# Substitutions in a nanobody directed at a DUF448 protein

The target was a bacterial DUF448 domain-containing protein from the Terrabacteria group, possibly a single domain of it. Its site comprised a strand, a helix and neighbouring loops, with many charged side chains among a few nonpolar ones.

Target sequence: MDEQKIIRKCTACSKELSRDKLIKITVNNQKEVEIMPDSKFFGRSAYICKDIDCIEKAFKKGRIFKILKIKQDETLKEKIRAVLEN

Starting nanobody: QVQLVESVGGLVQPGDSLRLSCAASGPGFRLLDLAWFRQVPGKEREFVSHIDVLGTTKYADSVEGRFTISRDSAKRTVYLQMNTLAPEDTAAYYCAATNRVIYDVERVGGYQSWGQGTLVTVSS

This is the structural model for those sequences.
Amino acid sequence: MDEQKIIRKCTACSKELSRDKLIKITVNNQKEVEIMPDSKFFGRSAYICKDIDCIEKAFKKGRIFKILKIKQDETLKEKIRAVLEN
Amino acid sequence: QVQLVESVGGLVQPGDSLRLSCAASGPGFRLLDLAWFRQVPGKEREFVSHIDVLGTTKYADSVEGRFTISRDSAKRTVYLQMNTLAPEDTAAYYCAATNRVIYDVERVGGYQSWGQGTLVTVSS
Repeated sequence: MDEQKIIRKCTACSKELSRDKLIKITVNNQKEVEIMPDSKFFGRSAYICKDIDCIEKAFKKGRIFKILKIKQDETLKEKIRAVLEN
Repeated sequence: QVQLVESVGGLVQPGDSLRLSCAASGPGFRLLDLAWFRQVPGKEREFVSHIDVLGTTKYADSVEGRFTISRDSAKRTVYLQMNTLAPEDTAAYYCAATNRVIYDVERVGGYQSWGQGTLVTVSS
């Protein structure tokens, strides 16, 4: 059974990759943020390559917080970086 | 899906100390904020303590100075050191986890995973 790959653009470098190769970050209508969210967590999303340089770029001058329209938070970057470790 | 299992609690005397642990299984421990809540039968769960991925902690006023939350990424475990226990600390203690960034860490609804609870009894 073939599954069609969904392509998304990295927020930092603009490279287009299959969604399964990107880190998905979603903010819901209550302004909660989930990383690699389950299918029932809906909202505004951004995608970042699984690469430390792209993560750093996404946080430069608060870019990711502006894209997601959320307040600054000290833990989000560390949570996203943790996706790379393993 | 993270699964959480608390250590066995216990029966202690006022003034005693007890350390609870909560082991996490499943992916993504390092993404998790971790918390302890407690519940007396017939009452709502109440916030006890929270620790984020950076190690920053928060405590309920009733336990601050007596309880310490900590985490160990290598053992995939969160701890609650409870010192100077009093009868009012008697409750079922629950560990909780979320990978979300949430505003109100004391809100039960912000947590995605919960342990089964463990009873701590402080005799009077």

Numbering runs sequentially along each chain rather than following an antibody scheme. All structures, and all judgments of whether binding rose, fell or held, were computed rather than measured. Each trial altered the incumbent, the best design up to then, and was compared with it.

## Trial 1: Tyr103 to Phe

Tyr103 to Phe, in CDR3, was annotated as affinity-neutral in the prediction. The tyrosine had rested against target Lys31 and Lys71, while phenylalanine kept only Lys71. The hydroxyl seemed dispensable in this setting, and the starting design remained the incumbent.

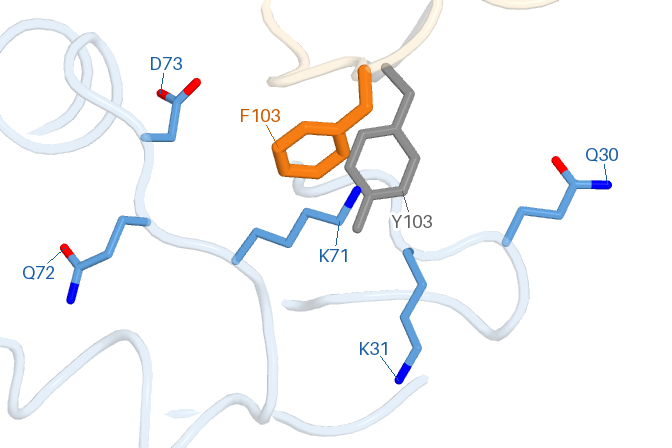
Tyr103 to Phe near target Lys31 and Lys71, with the old side chain gray, the new one orange and target residues blue. The close-ups each come from a single predicted structure, whose polar contacts are dashed; a bond that most other predictions lack is treated as absent in the text.

## Trial 2: Asp52 to Asn

Asp52 to Asn, in CDR2, was predicted to be favorable. Both residues touched target Thr75, but asparagine added a hydrogen bond to target Glu74, as did the binder's Thr56. Replacing a negative charge with a hydrogen-bond donor of similar size probably suited this acidic neighbour. Asn52 was carried forward.

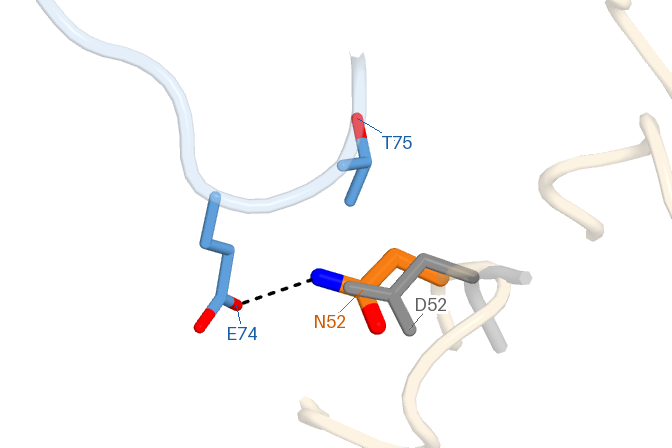
Asp52 to Asn beside target Glu74 and Thr75.

## Trial 3: Arg100 to Tyr

The Arg100 to Tyr variant, altered in CDR3, was a stronger predicted binder than the incumbent. Arginine had formed salt bridges with target Glu32 and Glu34; tyrosine gave these up and lay against both glutamates and target Phe41. Exposed salt bridges compete with water, so a broad ring covering this surface may have been worth more. Tyr100 was kept.

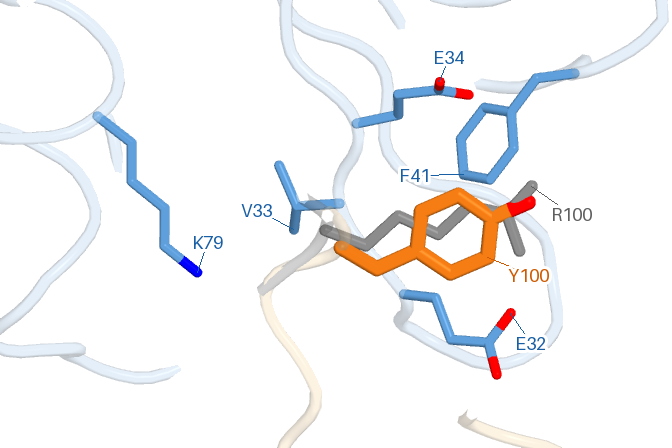
Arg100 to Tyr among target Glu32, Glu34 and Phe41.

## Trial 4: Asp33 to Tyr

Taken alone, Asp33 to Tyr in CDR1 was expected to make binding less tight. The aspartate's salt bridge with target Lys79 gave way to hydrogen bonds with target Asp73 and Thr75. These apparently did not compensate for leaving the lysine without its charged partner, and Asp33 stayed.

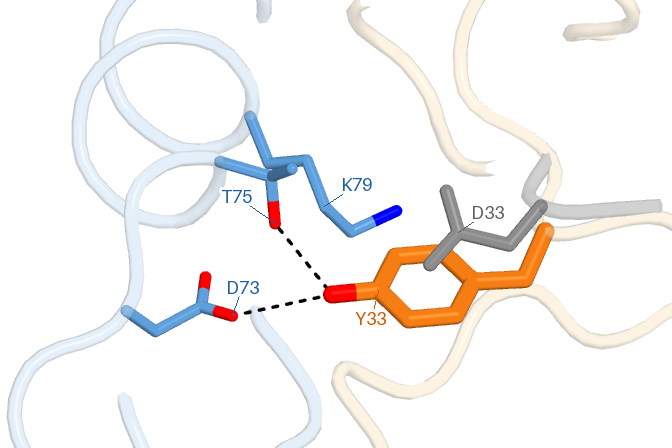
Asp33 to Tyr near target Asp73, Thr75 and Lys79.

## Trial 5: Arg30 to Glu and Tyr103 to Arg

Arg30 to Glu with Tyr103 to Arg was annotated as strongly affinity-reducing in the model. In CDR1, Arg30 had paired with target Glu78 and Glu85, whereas glutamate found no stable partner. Arg103 still touched target Lys31, but lost the tyrosine's hydrogen bond to the backbone of target Lys71 and brought positive charge near that lysine. Either charge mismatch could have contributed, and both substitutions were dropped.

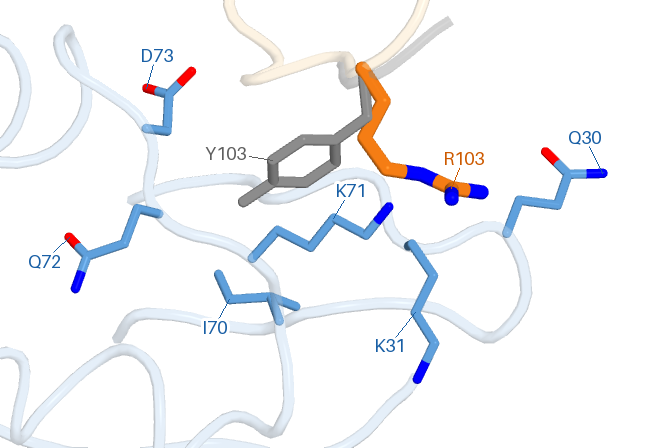
Tyr103 to Arg near target Lys31 and Lys71.

## Trial 6: Val53 to Glu

Val53 to Glu, in CDR2, was computed to be highly unfavorable. Valine had sat against Thr75 and Lys79 on the target helix. The variant could not be docked reliably, so its contacts were unknown. Forcing a carboxylate into a site suited to a nonpolar group was one plausible cause, and valine was retained.

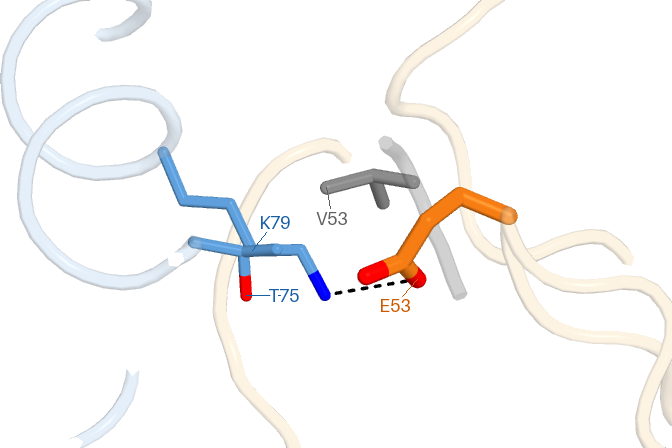
Val53 to Glu beside target Thr75 and Lys79.

## Trial 7: Val101 to Ile

The Val101 to Ile variant, altered in CDR3, was a weaker predicted binder. Both residues made a backbone-to-backbone hydrogen bond with target Val33 and nestled among target Val33, Asp73 and Leu76. Isoleucine also reached target Lys79, while the binder's Tyr103 lost touch with target Asp73. The extra carbon may have crowded an already filled space, and Val101 stayed.

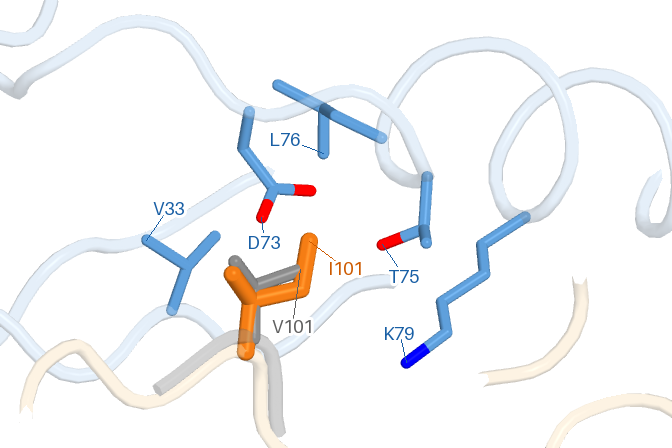
Val101 to Ile among target Val33, Asp73, Leu76 and Lys79.

## Trial 8: Arg30 to Lys and Leu31 to Tyr

Together, Arg30 to Lys and Leu31 to Tyr in CDR1 were expected to loosen binding. Lysine kept the salt bridge to target Glu85 but not to Glu78, perhaps because its compact charged tip spans less than arginine's. Tyrosine preserved leucine's contact with target Ala82 and added a hydrogen bond to its backbone. Their separate effects were unresolved, and neither was kept.

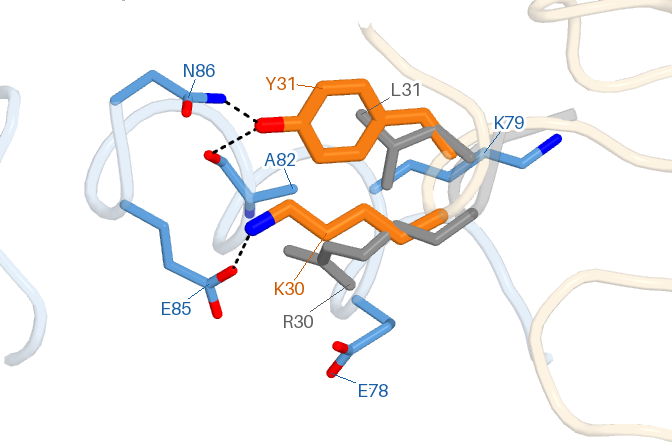
Arg30 to Lys and Leu31 to Tyr near target Glu78, Ala82 and Glu85.

## Trial 9: Tyr100 to Trp

The predicted annotation for Tyr100 to Trp was affinity-neutral. Tryptophan covered target Glu32, Glu34 and Phe41 as tyrosine had, added contact with target Val33, and hydrogen-bonded to target Glu34 and, through its backbone, Lys79. The richer contacts brought no clear gain, suggesting that either ring served. Tyr100 remained.

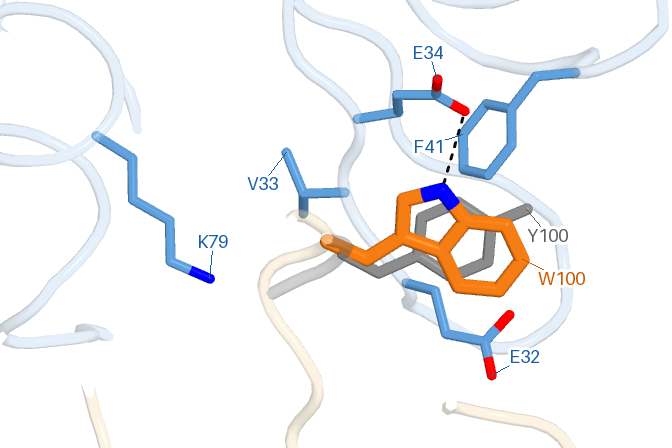
Tyr100 to Trp near target Glu32, Val33, Glu34, Phe41 and Lys79.

## Trial 10: Leu31 to Ala

Leu31 to Ala was predicted to be very unfavorable. Leucine had leaned on Ala82 of the target helix, while alanine lost that contact and made only a backbone hydrogen bond to target Lys79. Small gains elsewhere did not offset the change, which suggested that this modest nonpolar contact mattered considerably. Leucine was retained.

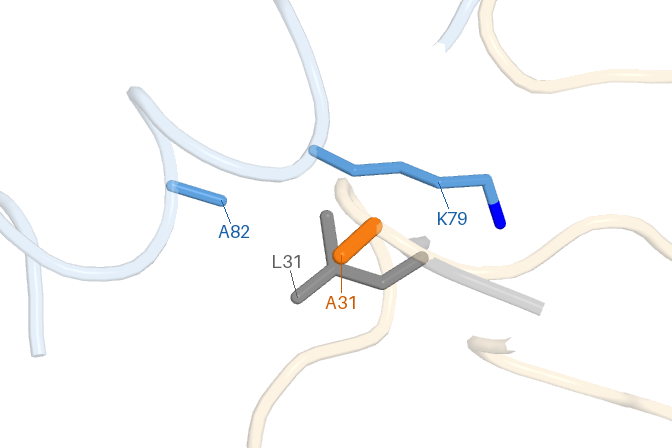
Leu31 to Ala near target Lys79 and Ala82.

## Trial 11: Tyr100 to Arg and Arg107 to Ile

The variant with Tyr100 to Arg and Arg107 to Ile, both in CDR3, was a weaker predicted binder. Arg100 regained its salt bridges with target Glu32 and Glu34, while Ile107 lost the one to Glu32 and made no lasting contact. Trial 3 had already favored tyrosine at position 100, so the cost of losing Arg107 was uncertain. The incumbent stood.

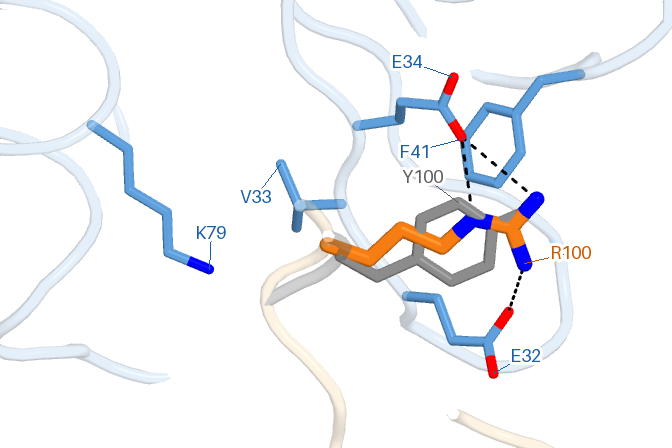
Tyr100 to Arg near target Glu32, Glu34 and Phe41.

## Trial 12: Asp33 to Pro and Arg107 to Ser

Taken together, Asp33 to Pro and Arg107 to Ser were expected to bind much less tightly. The original residues had formed salt bridges with target Lys79 and Glu32, respectively, and the variant yielded no trustworthy binding arrangement. Losing these charges, or constraining the backbone with proline, could have been responsible. Both substitutions were discarded.

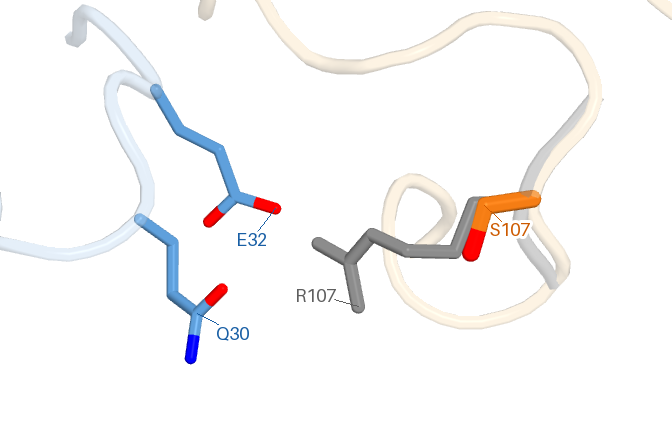
Arg107 to Ser near target Gln30 and Glu32, with the variant laid onto the earlier design's pose.

## Trial 13: Ile102 to Pro

Ile102 to Pro, in CDR3, was annotated as affinity-reducing in the prediction. Isoleucine had lain against target Glu32, which proline only grazed. The binder's neighbouring Tyr103 also changed its hydrogen bonding to target Lys71 and lost target Asp73. Proline probably both removed useful surface and disturbed the loop, so Ile102 stayed.

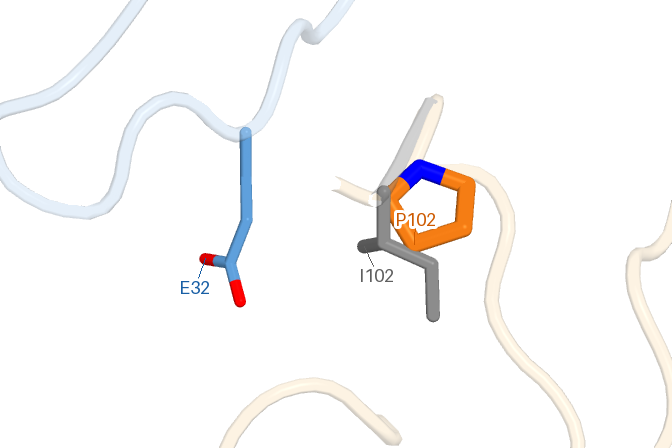
Ile102 to Pro beside target Glu32.

## Trial 14: Tyr103 to His and Gly109 to Ser

Tyr103 to His with Gly109 to Ser, both in CDR3, was computed to be markedly unfavorable. Histidine engaged target Lys71 but lost tyrosine's contacts with target Lys31 and Asp73. Serine, like glycine, scarcely met target Glu32. Elsewhere, binder Val101 lost target Leu76 and binder Arg107 lost its salt bridge. A smaller, more polar ring or the loss of glycine's flexibility may have shifted the loop, and neither was adopted.

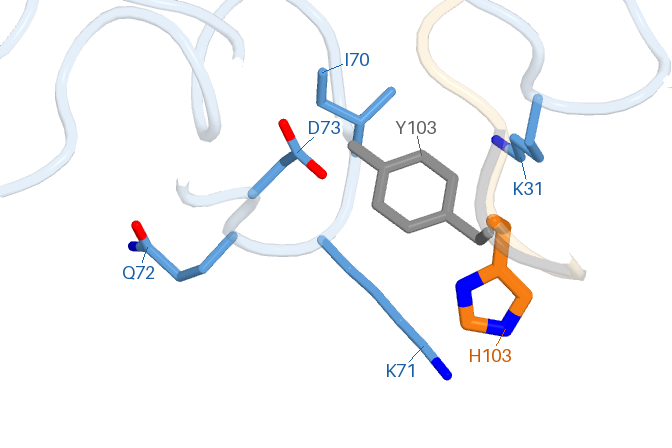
Tyr103 to His near target Lys31, Lys71 and Asp73.

## Trial 15: Val53 to Ile and Tyr103 to Phe

The variant with Val53 to Ile and Tyr103 to Phe was a stronger predicted binder. Isoleucine kept target Thr75 and Lys79 and extended to Glu78. Phenylalanine gave up the hydrogen bond to the backbone of target Lys71, but touched target Ile70 as well as Lys31, Lys71 and Asp73.

Wider nonpolar contact could explain the gain. Phe103 had been neutral in trial 1, but in a different background, so neither substitution could be credited alone. Both were carried forward.

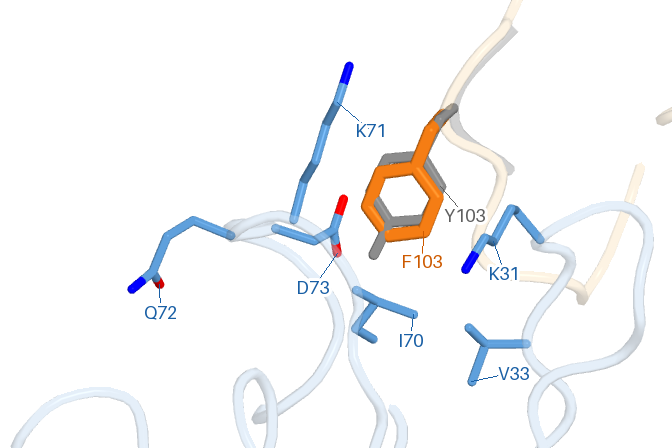
Tyr103 to Phe among target Lys31, Ile70, Lys71 and Asp73.

## Trial 16: Asn99 to Ser

On its own, Asn99 to Ser in CDR3 was expected to bind about as tightly as the incumbent. Asparagine had only brushed target Val33, Glu34 and Lys79. Serine hydrogen-bonded to Lys79 through its backbone, an interaction requiring no particular side chain. Either small polar residue seemed acceptable, and Asn99 remained.

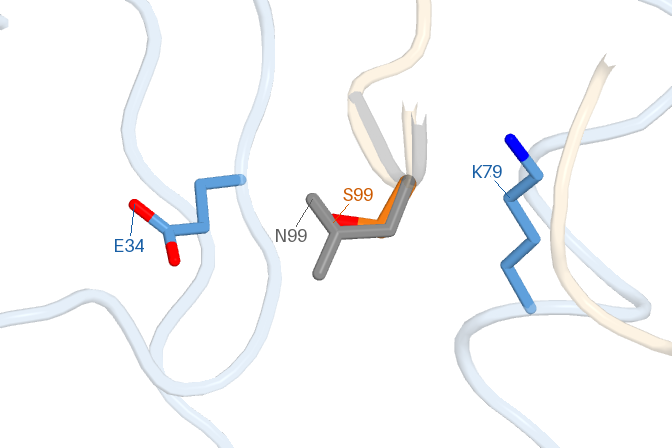
Asn99 to Ser near target Glu34 and Lys79.

## Trial 17: Ile53 to Val and Val101 to Ile

Ile53 to Val with Val101 to Ile received a predicted annotation of affinity-reducing. Val53 no longer reached target Glu78. Ile101 again added target Lys79, while the binder's Tyr100 lost its contacts with target Val33 and Lys79. Because Ile101 alone had been unfavorable in trial 7, this did not establish the separate value of Ile53. The incumbent was unchanged.

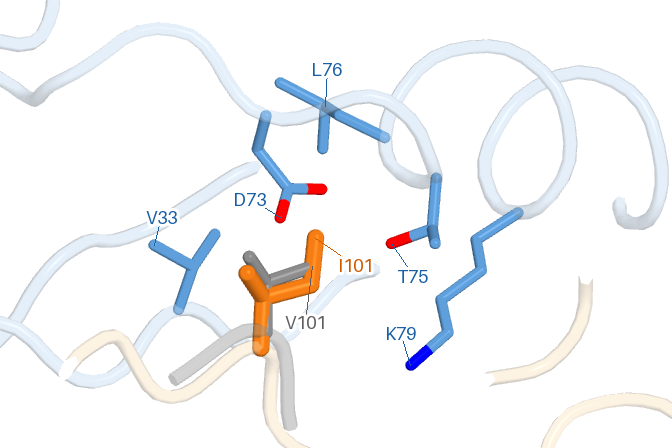
Val101 to Ile near target Val33, Leu76 and Lys79.

## Trial 18: Leu31 to Phe and Arg107 to Leu

Leu31 to Phe with Arg107 to Leu was modelled as unfavorable. Phenylalanine preserved the contact with target Ala82, but the binder's adjacent Arg30 lost its salt bridge to target Glu78. Leu107 made no persistent contact where arginine had paired with target Glu32. Either lost pairing might have mattered, and both substitutions were set aside.

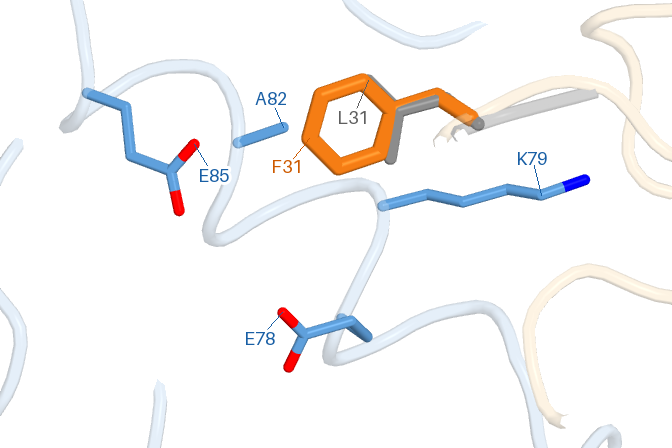
Leu31 to Phe near target Glu78, Ala82 and Glu85.

## Trial 19: Thr56 to Glu and Tyr100 to Val

The variant with Thr56 to Glu and Tyr100 to Val was a much weaker predicted binder. In CDR2, Glu56 lost threonine's hydrogen bond to target Glu74, and the binder's Asn52 lost its own, plausibly through repulsion between the glutamates. Valine touched target Glu32, Val33, Glu34 and Phe41, but with less surface than tyrosine and without the backbone hydrogen bond to target Lys79. The cost could not be apportioned, and neither was kept.

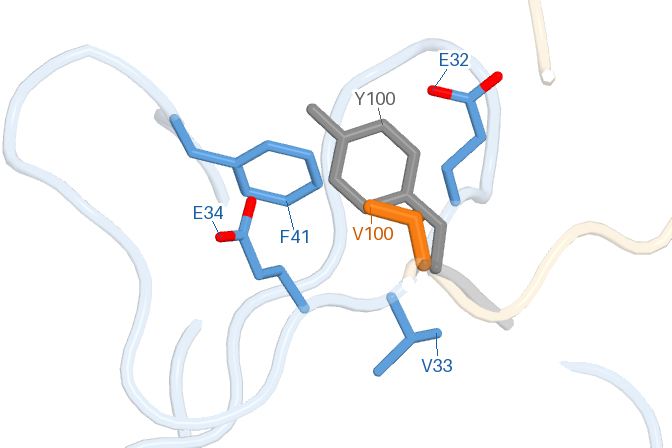
Tyr100 to Val near target Glu32, Val33, Glu34 and Phe41.

## The resulting design

The best design emerged in trial 15 and carried Asp52 to Asn, Val53 to Ile, Arg100 to Tyr and Tyr103 to Phe. It was predicted to bind far better than the start, with a confidently modelled interface.

Final nanobody: QVQLVESVGGLVQPGDSLRLSCAASGPGFRLLDLAWFRQVPGKEREFVSHINILGTTKYADSVEGRFTISRDSAKRTVYLQMNTLAPEDTAAYYCAATNYVIFDVERVGGYQSWGQGTLVTVSS

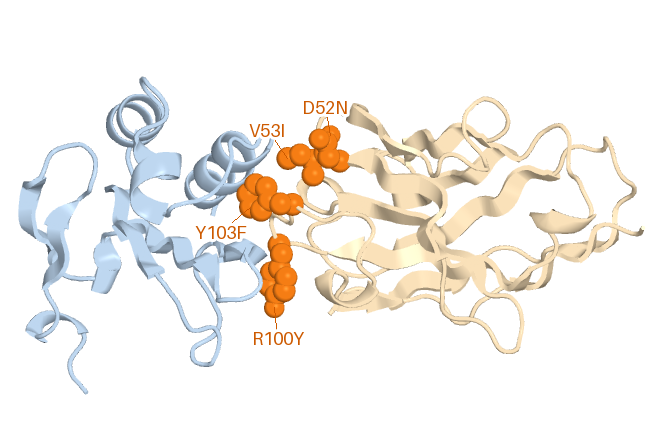
The whole final complex, with the target pale blue, the binder pale orange and side chains differing from the start shown as orange spheres.

## What this target wants from a binder

Along the target's strand and adjoining loops, the predictions favored an aromatic residue at binder position 100, over target Glu32, Glu34 and Phe41. They preferred valine at 101, bonded by its backbone to target Val33, isoleucine at 102, and phenylalanine or tyrosine at 103, against target Lys31 and Lys71.

Along the helix, they favored aliphatic binder residues: Leu31 on target Ala82, and isoleucine or valine at 53 against target Thr75 and Lys79. Target Glu74 suited neutral hydrogen-bond donors at binder positions 52 and 56, and target Lys79 suited binder Asp33. Binder Arg30, facing target Glu78 and Glu85, and Arg107, facing target Glu32, also appeared worth keeping, although they were only changed alongside other residues.

The predictions argued against placing acids near the target's glutamates or at binder position 53, shrinking Leu31, enlarging Val101 and introducing proline at 102. Additional contacts alone did not assure better predicted binding; the fit and charge of each side chain appeared to matter more.